# Fitting a nanobody to an acyl-CoA thioesterase

How do you grip a surface that is both oily and acidic? This site on an Actinomycetes acyl-CoA thioesterase mixes aspartates with aliphatic and aromatic side chains. Burying hydrocarbon is favorable, but stripping water from a carboxylate is costly unless the binder offers it a new partner.

Target sequence: MGFTHRVRVRYGDCDMQGVVFNANYLGFVDDAMDVWLRGVLGENYTEGFDYAVKKAGIEWVSPARHGEEIEVSPEVIRWGRTSFDVGVRLDVGDRAVCRAELTFVCIDHDSYRPIPVPEHVRAALS

Starting nanobody: EVQLLESGGGEVQPGGSLRLSCAASGFTFRSYLMHWYRQAPGKQREWVSTISRGGLTAYASSVKGRFTISRDNAKNTLYLQMSSLRAEDTAVYYCAKNEPPGEASANPDYWGQGTLVTVKP

Predicted complex (target, then binder):
Amino acid sequence: MGFTHRVRVRYGDCDMQGVVFNANYLGFVDDAMDVWLRGVLGENYTEGFDYAVKKAGIEWVSPARHGEEIEVSPEVIRWGRTSFDVGVRLDVGDRAVCRAELTFVCIDHDSYRPIPVPEHVRAALS
Amino acid sequence: EVQLLESGGGEVQPGGSLRLSCAASGFTFRSYLMHWYRQAPGKQREWVSTISRGGLTAYASSVKGRFTISRDNAKNTLYLQMSSLRAEDTAVYYCAKNEPPGEASANPDYWGQGTLVTVKP
Repeated sequence: MGFTHRVRVRYGDCDMQGVVFNANYLGFVDDAMDVWLRGVLGENYTEGFDYAVKKAGIEWVSPARHGEEIEVSPEVIRWGRTSFDVGVRLDVGDRAVCRAELTFVCIDHDSYRPIPVPEHVRAALS
Repeated sequence: EVQLLESGGGEVQPGGSLRLSCAASGFTFRSYLMHWYRQAPGKQREWVSTISRGGLTAYASSVKGRFTISRDNAKNTLYLQMSSLRAEDTAVYYCAKNEPPGEASANPDYWGQGTLVTVKP
């Protein structure tokens, strides 16, 4: 059973047609990622390892509307030696609303060169 | 006092490149989603791109693959690197933010005076 963060769509999230403005999905993803990582890596997870976001993308599948509840579900979808991809599903019930994907590269604090994913990170996110 | 000051606009040939900058002050820049919007003559203002606090980026389909949004939190500066420019990219470009920090809307709460980009035929 994976992690899920729930967001109720408010009027302020929407355009005049009651449809979530596309850029707000980034905020929903940010919030879910933060809650998830704090829960599995600790409150100071940004100090626990160094990383860069190599790639991030988002695809809008179908709009969410005022009054709907969006379930935001991040999970690791691919492990590499120095990198990992997080897939983020945004759904209203069974309906796909949005899909995001981020690629994290673990880096050495001083050199910024890629390093293997730290074992504690791999264990916590698996 | 929130201030957003865009710069870097100008005239360019089709296929050319420009880099826009937005100097921000009066708020904690690193805590906000930051946005670019544009308004072509006679058109409604349209969303171009957003960058999140965590570095997630999103683009309108019309600019994806050609434009790159970035931010430098140490310098309180938002950037838009524009490449492969087309006539339909001619517009005034606006840096924008909303309240609260994690939100966006079709009508941003704050934006600057804009910087004009003209792509000549």

None of these binders has been made or tested: structures and binding effects alike are predictions. Numbering runs sequentially along each chain, without an antibody scheme.

Initially, the nanobody's CDR2 loop lies against the helix carrying target L26 and D30, while CDR3 reaches target R10 and N24. A script picks the swaps, and each candidate is built from and compared with the working design, the best so far.

## CDR2 and the central helix

The first candidate is S52→T/L56→R/G102→S. S52 hydrogen-bonds to target D30, L56 nestles among target L26, V29 and L102, and G102 grazes target G27. The variant loses heavily on predicted affinity and has no reliable pose. Putting a charge into an oily patch is a plausible cause.

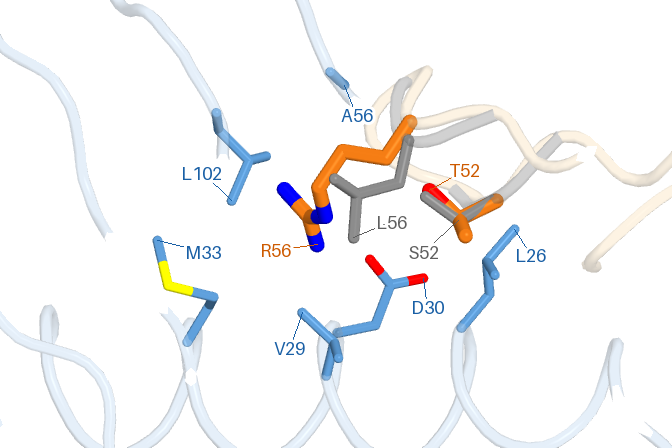
L56→R and S52→T overlaid on the earlier pose near target L26, D30 and L102, with old side chains gray, new ones orange and target residues blue. Throughout, dashed lines are the polar contacts of just the one model drawn; the text follows the consensus of the predictions, so the two can differ.

Next comes L33→M/G54→R/A58→D. L33, in CDR1, rests on target G27, G54 skims target D30 and V53, and A58 contacts target L26 and W60. With these swaps, the nanobody becomes a tighter binder in the model, and all three are kept.

The pose shifts. R54 forms a salt bridge with target D50 and hydrogen-bonds to target D30, Y51 and V53. Binder M33 meets target A23, D58 makes only light contact, and binder R30 gains hydrogen bonds to target H109 and Y112. The wider polar network probably helps, though no single swap can be credited.

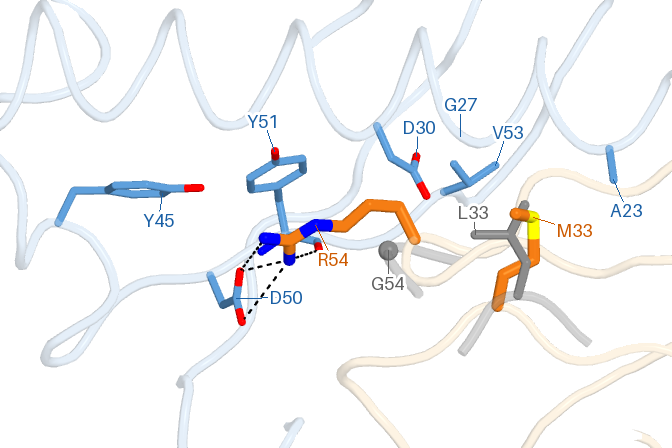
G54→R and L33→M beside target A23, D30, D50 and Y51.

In H35→W/L56→V/D58→G, H35 has no steady partner, L56 sits against target L26, V29, V53 and L102, and D58 brushes target W60. Think of this as a large downgrade to predicted binding. No dependable pose emerges, perhaps because valine is too short for the patch or tryptophan crowds its surroundings.

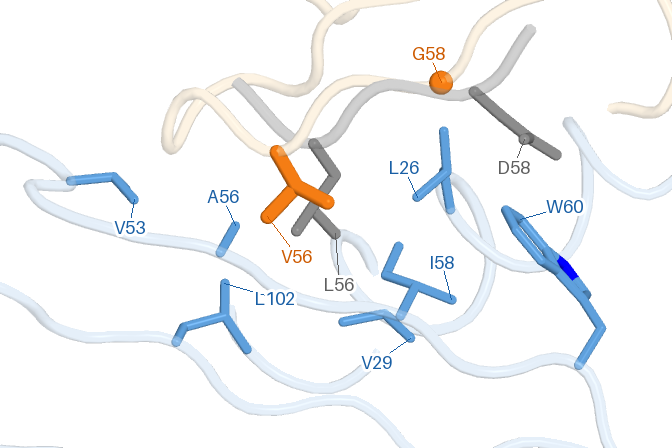
L56→V and D58→G near target L26, V53, W60 and L102.

## CDR1 and the tip of CDR2

R30→L/M33→L/R54→S replaces the arginine bonded to target H109 and Y112, the methionine on target A23, and the arginine paired with target D50. The computed result is a loss of binding. L30 finds no steady partner, L33 returns to target G27, and S54 bonds only to target D30. Giving up the reach of both arginines likely costs more than serine repays.

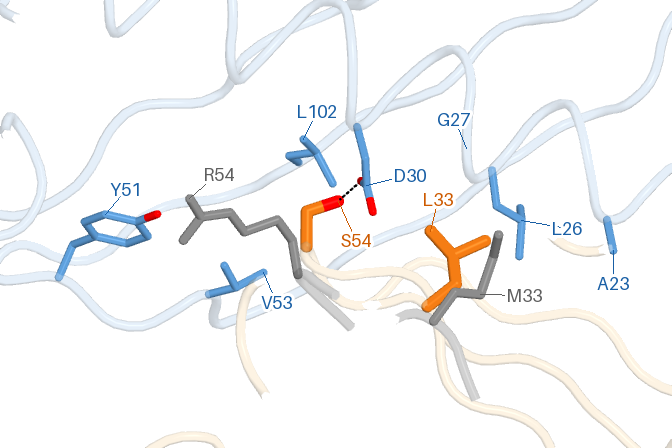
R54→S and M33→L near target G27, D30 and Y51.

M33→V/R54→M/A106→S revisits those contacts with target A23 and D50, and changes an alanine touching target F21, A23 and N24. Modelled affinity is lower than the working design's. In a shifted pose, M54 lies against target D30, M33 and L102, but V33 hardly reaches the target, S106 disengages, and binder R30 loses its hydrogen bonds. The new packing apparently cannot cover those losses.

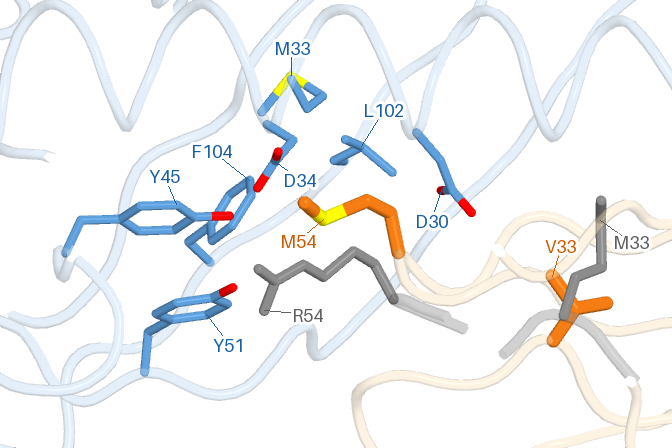
R54→M and M33→V near target D30, M33 and L102.

## Along the charged edge

R54→G/L56→F/E103→S removes the side chains salt-bridged to target D50 and R10, and enlarges the leucine beside target L26. Predicted affinity decreases sharply, with no trustworthy pose. Lost charge pairs and an ill-fitting ring could both contribute.

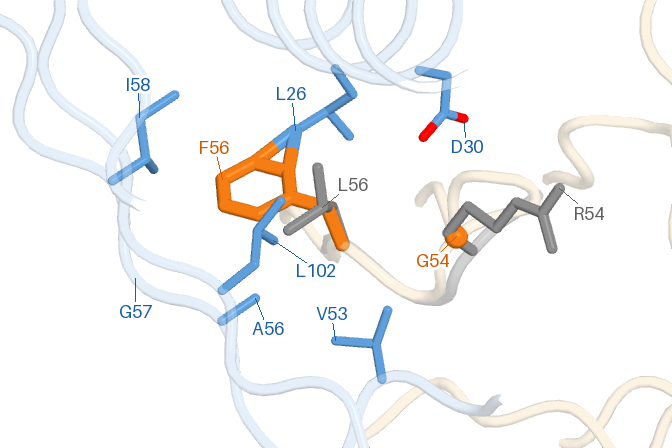
L56→F and R54→G near target L26, D30, V53 and L102.

S52→F/L56→I alters two residues that touch target L26, of which the serine also bonds to target D30. This candidate loses badly on computed affinity and cannot be placed with confidence. Phenylalanine lacks serine's hydroxyl and needs far more room, while isoleucine branches closer to the backbone than leucine. Either might spoil the fit.

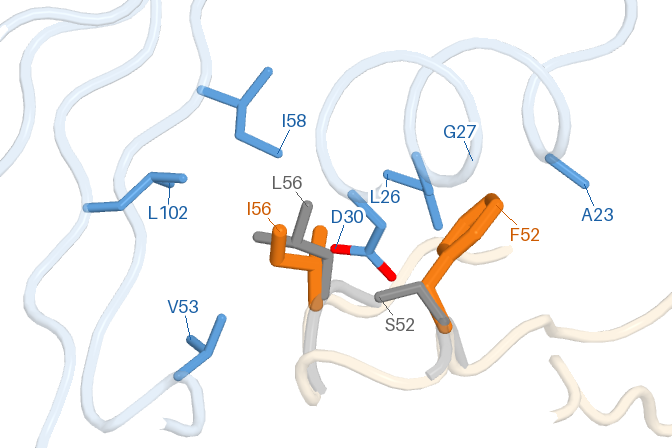
L56→I and S52→F overlaid on the earlier pose near target L26, D30 and L102.

R30→T/R53→N shortens two arginines: R30 bonds to target H109 and Y112, and R53 pairs with target D31 while its backbone holds target D30. The nanobody is predicted to become a much weaker binder, with no settled pose. Short, neutral replacements probably cannot span the same gaps.

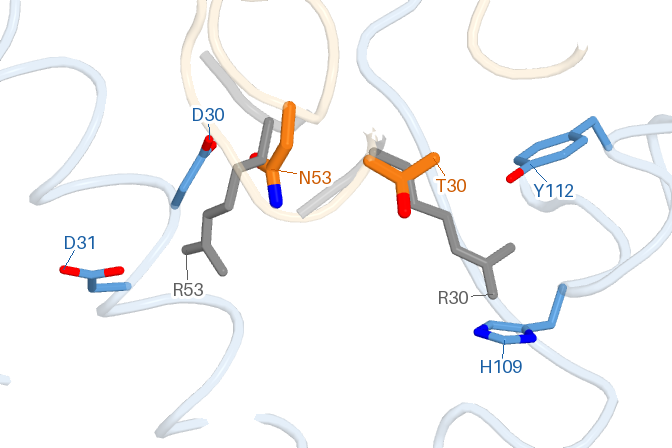
R30→T and R53→N overlaid on the earlier pose near target D30, D31, H109 and Y112.

## Where CDR3 and CDR2 meet the target

E103→S/A106→L changes only CDR3, where E103 forms a salt bridge with target R10 and A106 lies on target F21 and A23. Count this as a major downgrade to modelled binding. S103 has no steady contact, while L106 keeps target F21 and a backbone bond to target N24. Farther away, binder R53 loses its bridge to target D31 and binder R54 lets go of target D30, suggesting that the disturbance spreads to CDR2.

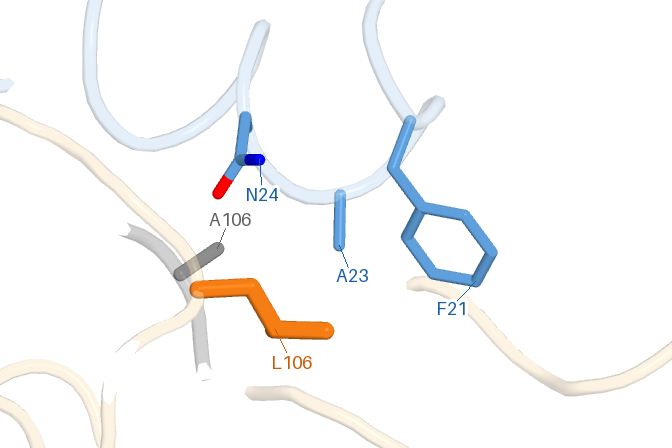
A106→L beside target F21, A23 and N24.

R54→N/G55→M/A104→T exchanges the arginine paired with target D50, a glycine grazing target V53, and an alanine just reaching target D13 and N24. The result is a predicted gain in binding, and this becomes the working design.

N54 hydrogen-bonds to target D30 through both backbone and side chain, and touches target L102. M55 covers target V53, while T104 bonds to target D13 and leans on target F28. Binder R53 switches its salt bridge from target D31 to D34, and binder R30 loses its bonds to target H109 and Y112. Turning marginal contacts into firm ones plausibly outweighs what is surrendered.

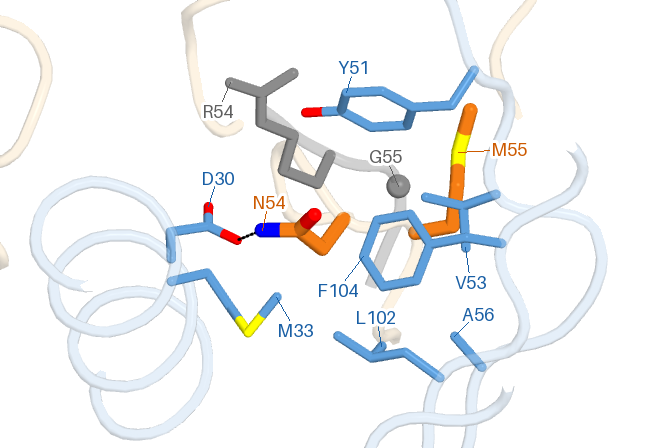
R54→N and G55→M near target D30, V53 and L102.

## The hydrophobic patch between helix and strands

T50→L/T57→Y/G102→A enlarges three lightly engaged residues: T50 near target A23 and L26, T57 near target L26 and I58, and G102 near target D31. Expected affinity is far lower, and the pose is uncertain. The sparse original contacts do not explain why, although light contact need not mean spare room.

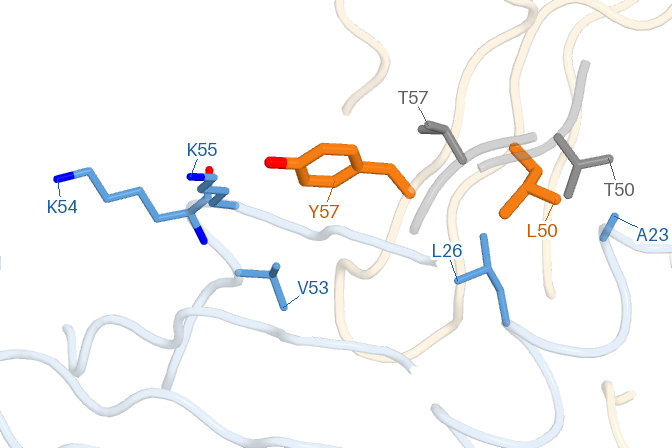
T50→L and T57→Y near target A23, L26 and V53.

R53→A/L56→W/S105→R changes the arginine bridging to target D34, the leucine surrounded by target L26, V29, A100 and L102, and a serine skimming target G12 and N24. Predicted affinity drops steeply, leaving no convincing pose. Tryptophan may overfill the patch just as alanine removes a neighboring salt bridge.

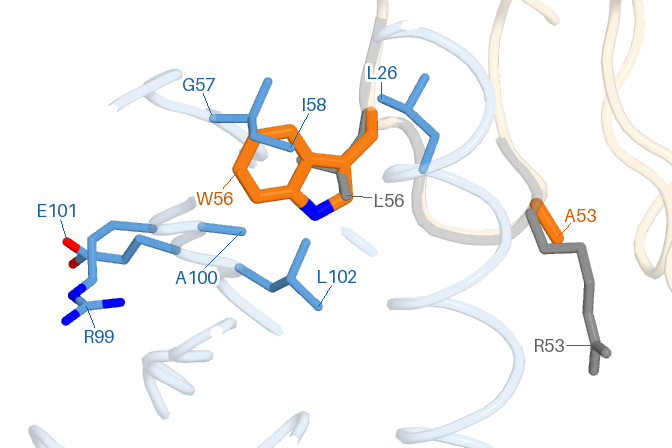
L56→W and R53→A overlaid on the earlier pose near target L26, A100 and L102.

In S52→P/D58→I/A106→K, S52 bonds to target D30, and A106 lies loosely by target G12 and N24. D58 by now bonds to the backbone of target A23 and touches target L26 and W60. The variant loses by a wide margin on modelled affinity and has no reliable placement. Neither proline nor isoleucine can replace those side-chain hydrogen bonds, and proline may also distort the loop.

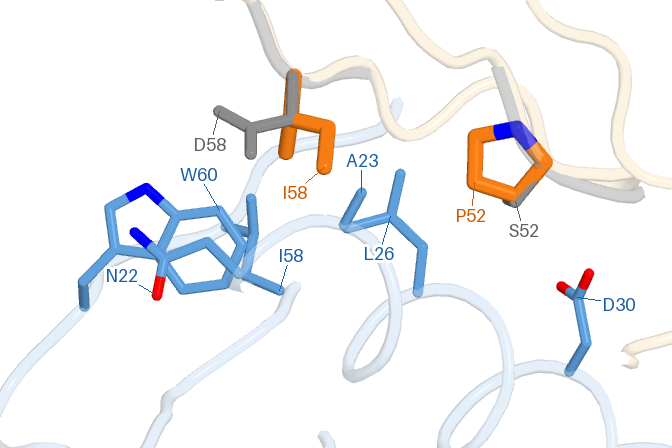
D58→I and S52→P overlaid on the earlier pose near target A23, D30 and W60.

L56→E/S105→L replaces the leucine in the hydrophobic patch and the serine near target G12 and N24. The nanobody becomes a far weaker binder in the prediction, without a credible pose. The likely penalty is burying a carboxylate among hydrocarbon side chains on an already acidic surface.

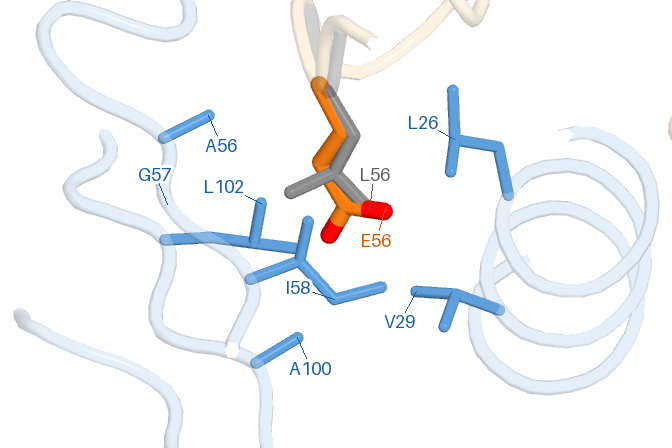
L56→E overlaid on the earlier pose among target L26, V29, A100 and L102.

## Around target D30 and D13

N54→G/G102→S/T104→A removes the side chains bonded to target D30 and D13, and alters the glycine near target D31. This is a severe downgrade to computed binding, with no clear pose. Leaving the aspartates without these partners may be responsible, though the loop could also need glycine's flexibility at 102.

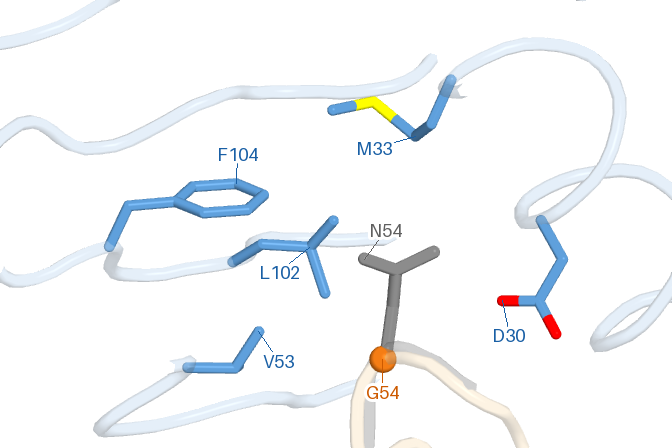
N54→G overlaid on the earlier pose near target D30 and L102.

N54→R/D58→L/T104→V replaces residues that hydrogen-bond to target D30, A23 and D13, respectively. The predicted result is a large loss of binding. Yet R54 looks well connected, with salt bridges to target D30 and D34 and hydrogen bonds to target Y45 and Y51. L58 contacts target N22, A23 and W60, and V104 rests on target A23. Since arginine featured in an earlier gain, the missing polar groups at 58 and 104 are reasonable suspects.

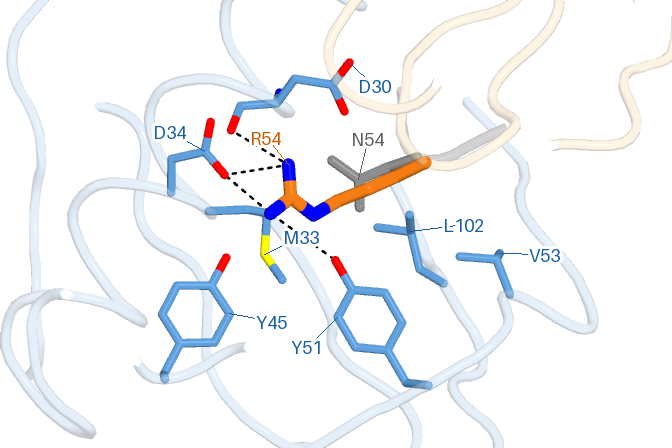
N54→R near target D30, D34, Y45 and Y51.

## The flanks at target A23 and V53

E103→S/A106→L now returns in a different setting, where E103 has no steady partner and A106 only brushes target G12 and N24. Predicted affinity is higher, and both swaps are kept.

S103 remains free, while L106 settles against target A23 and makes a backbone hydrogen bond to target N24. Earlier, this pair sacrificed a salt bridge and replaced an alanine that was already engaged. Here there is little to give up, which probably explains the reversal.

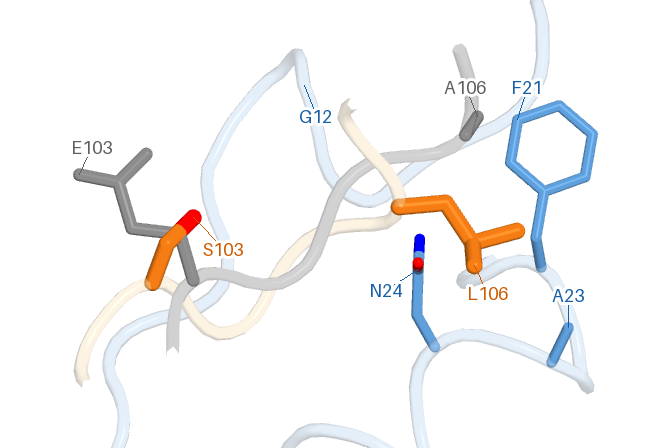
A106→L and E103→S near target G12, F21, A23 and N24.

M55→I/T57→Y changes the methionine on target V53 and a threonine grazing target L26, I58 and W60. Modelled affinity decreases greatly. I55 still touches target V53 and Y57 makes only glancing contacts, but binder D58 loses its bond to target A23 and its contact with target L26. Branching at 55 or bulk at 57 may nudge this stretch of CDR2 out of place.

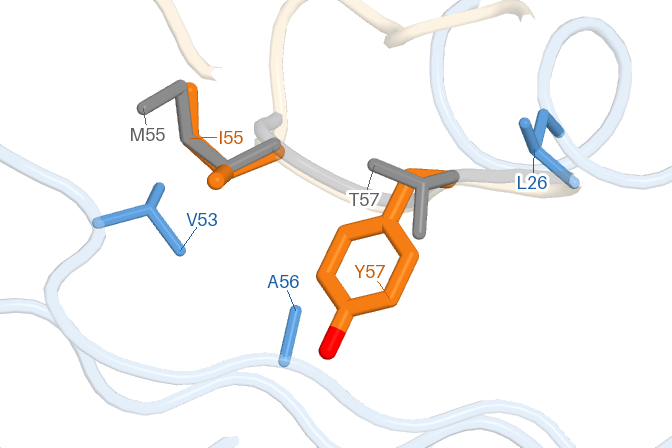
M55→I and T57→Y near target L26, V53 and A56.

## The whole interface

The best design carries L33→M/G54→N/G55→M/A58→D/E103→S/A104→T/A106→L relative to the start. It is predicted to bind far better than the starting nanobody, and its interface is modelled with confidence.

Final sequence: EVQLLESGGGEVQPGGSLRLSCAASGFTFRSYMMHWYRQAPGKQREWVSTISRNMLTDYASSVKGRFTISRDNAKNTLYLQMSSLRAEDTAVYYCAKNEPPGSTSLNPDYWGQGTLVTVKP

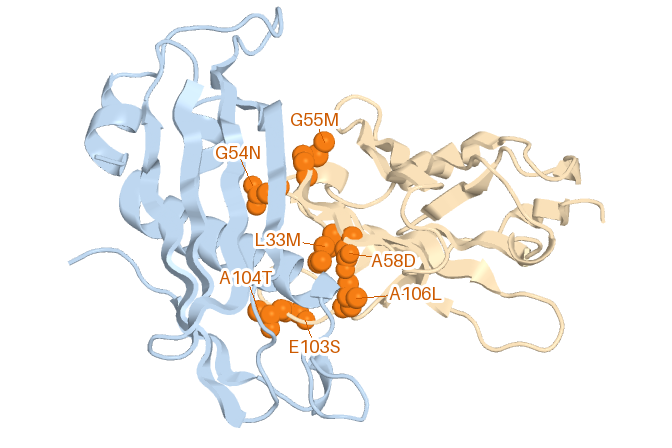
The final complex, with the target pale blue, the binder pale orange and side chains that differ from the start as orange spheres.

The predictions favor a hydrophobic center ringed by hydrogen bonds. At that center, binder L56 fits among target L26, V29, I58, A100 and L102, with the flexible binder M55 alongside on target V53. Every candidate replacing that leucine fares far worse, although each also carries other swaps.

Around it, the favored binder has a small hydroxyl at 52 and an amide at 54 for target D30, an arginine at 53 for target D34, and an aspartate at 58 by the backbone of target A23. In CDR3, T104 rests on target F28, S105 now supplies the hydrogen bond to target D13, and L106 covers target A23.

The predictions argue against charge or a different shape at binder position 56, a bulky ring at 57, and nonpolar replacements for S52 or D58. They also favor judging each swap in its current setting, since the same pair can weaken modelled binding in one design and strengthen it in another.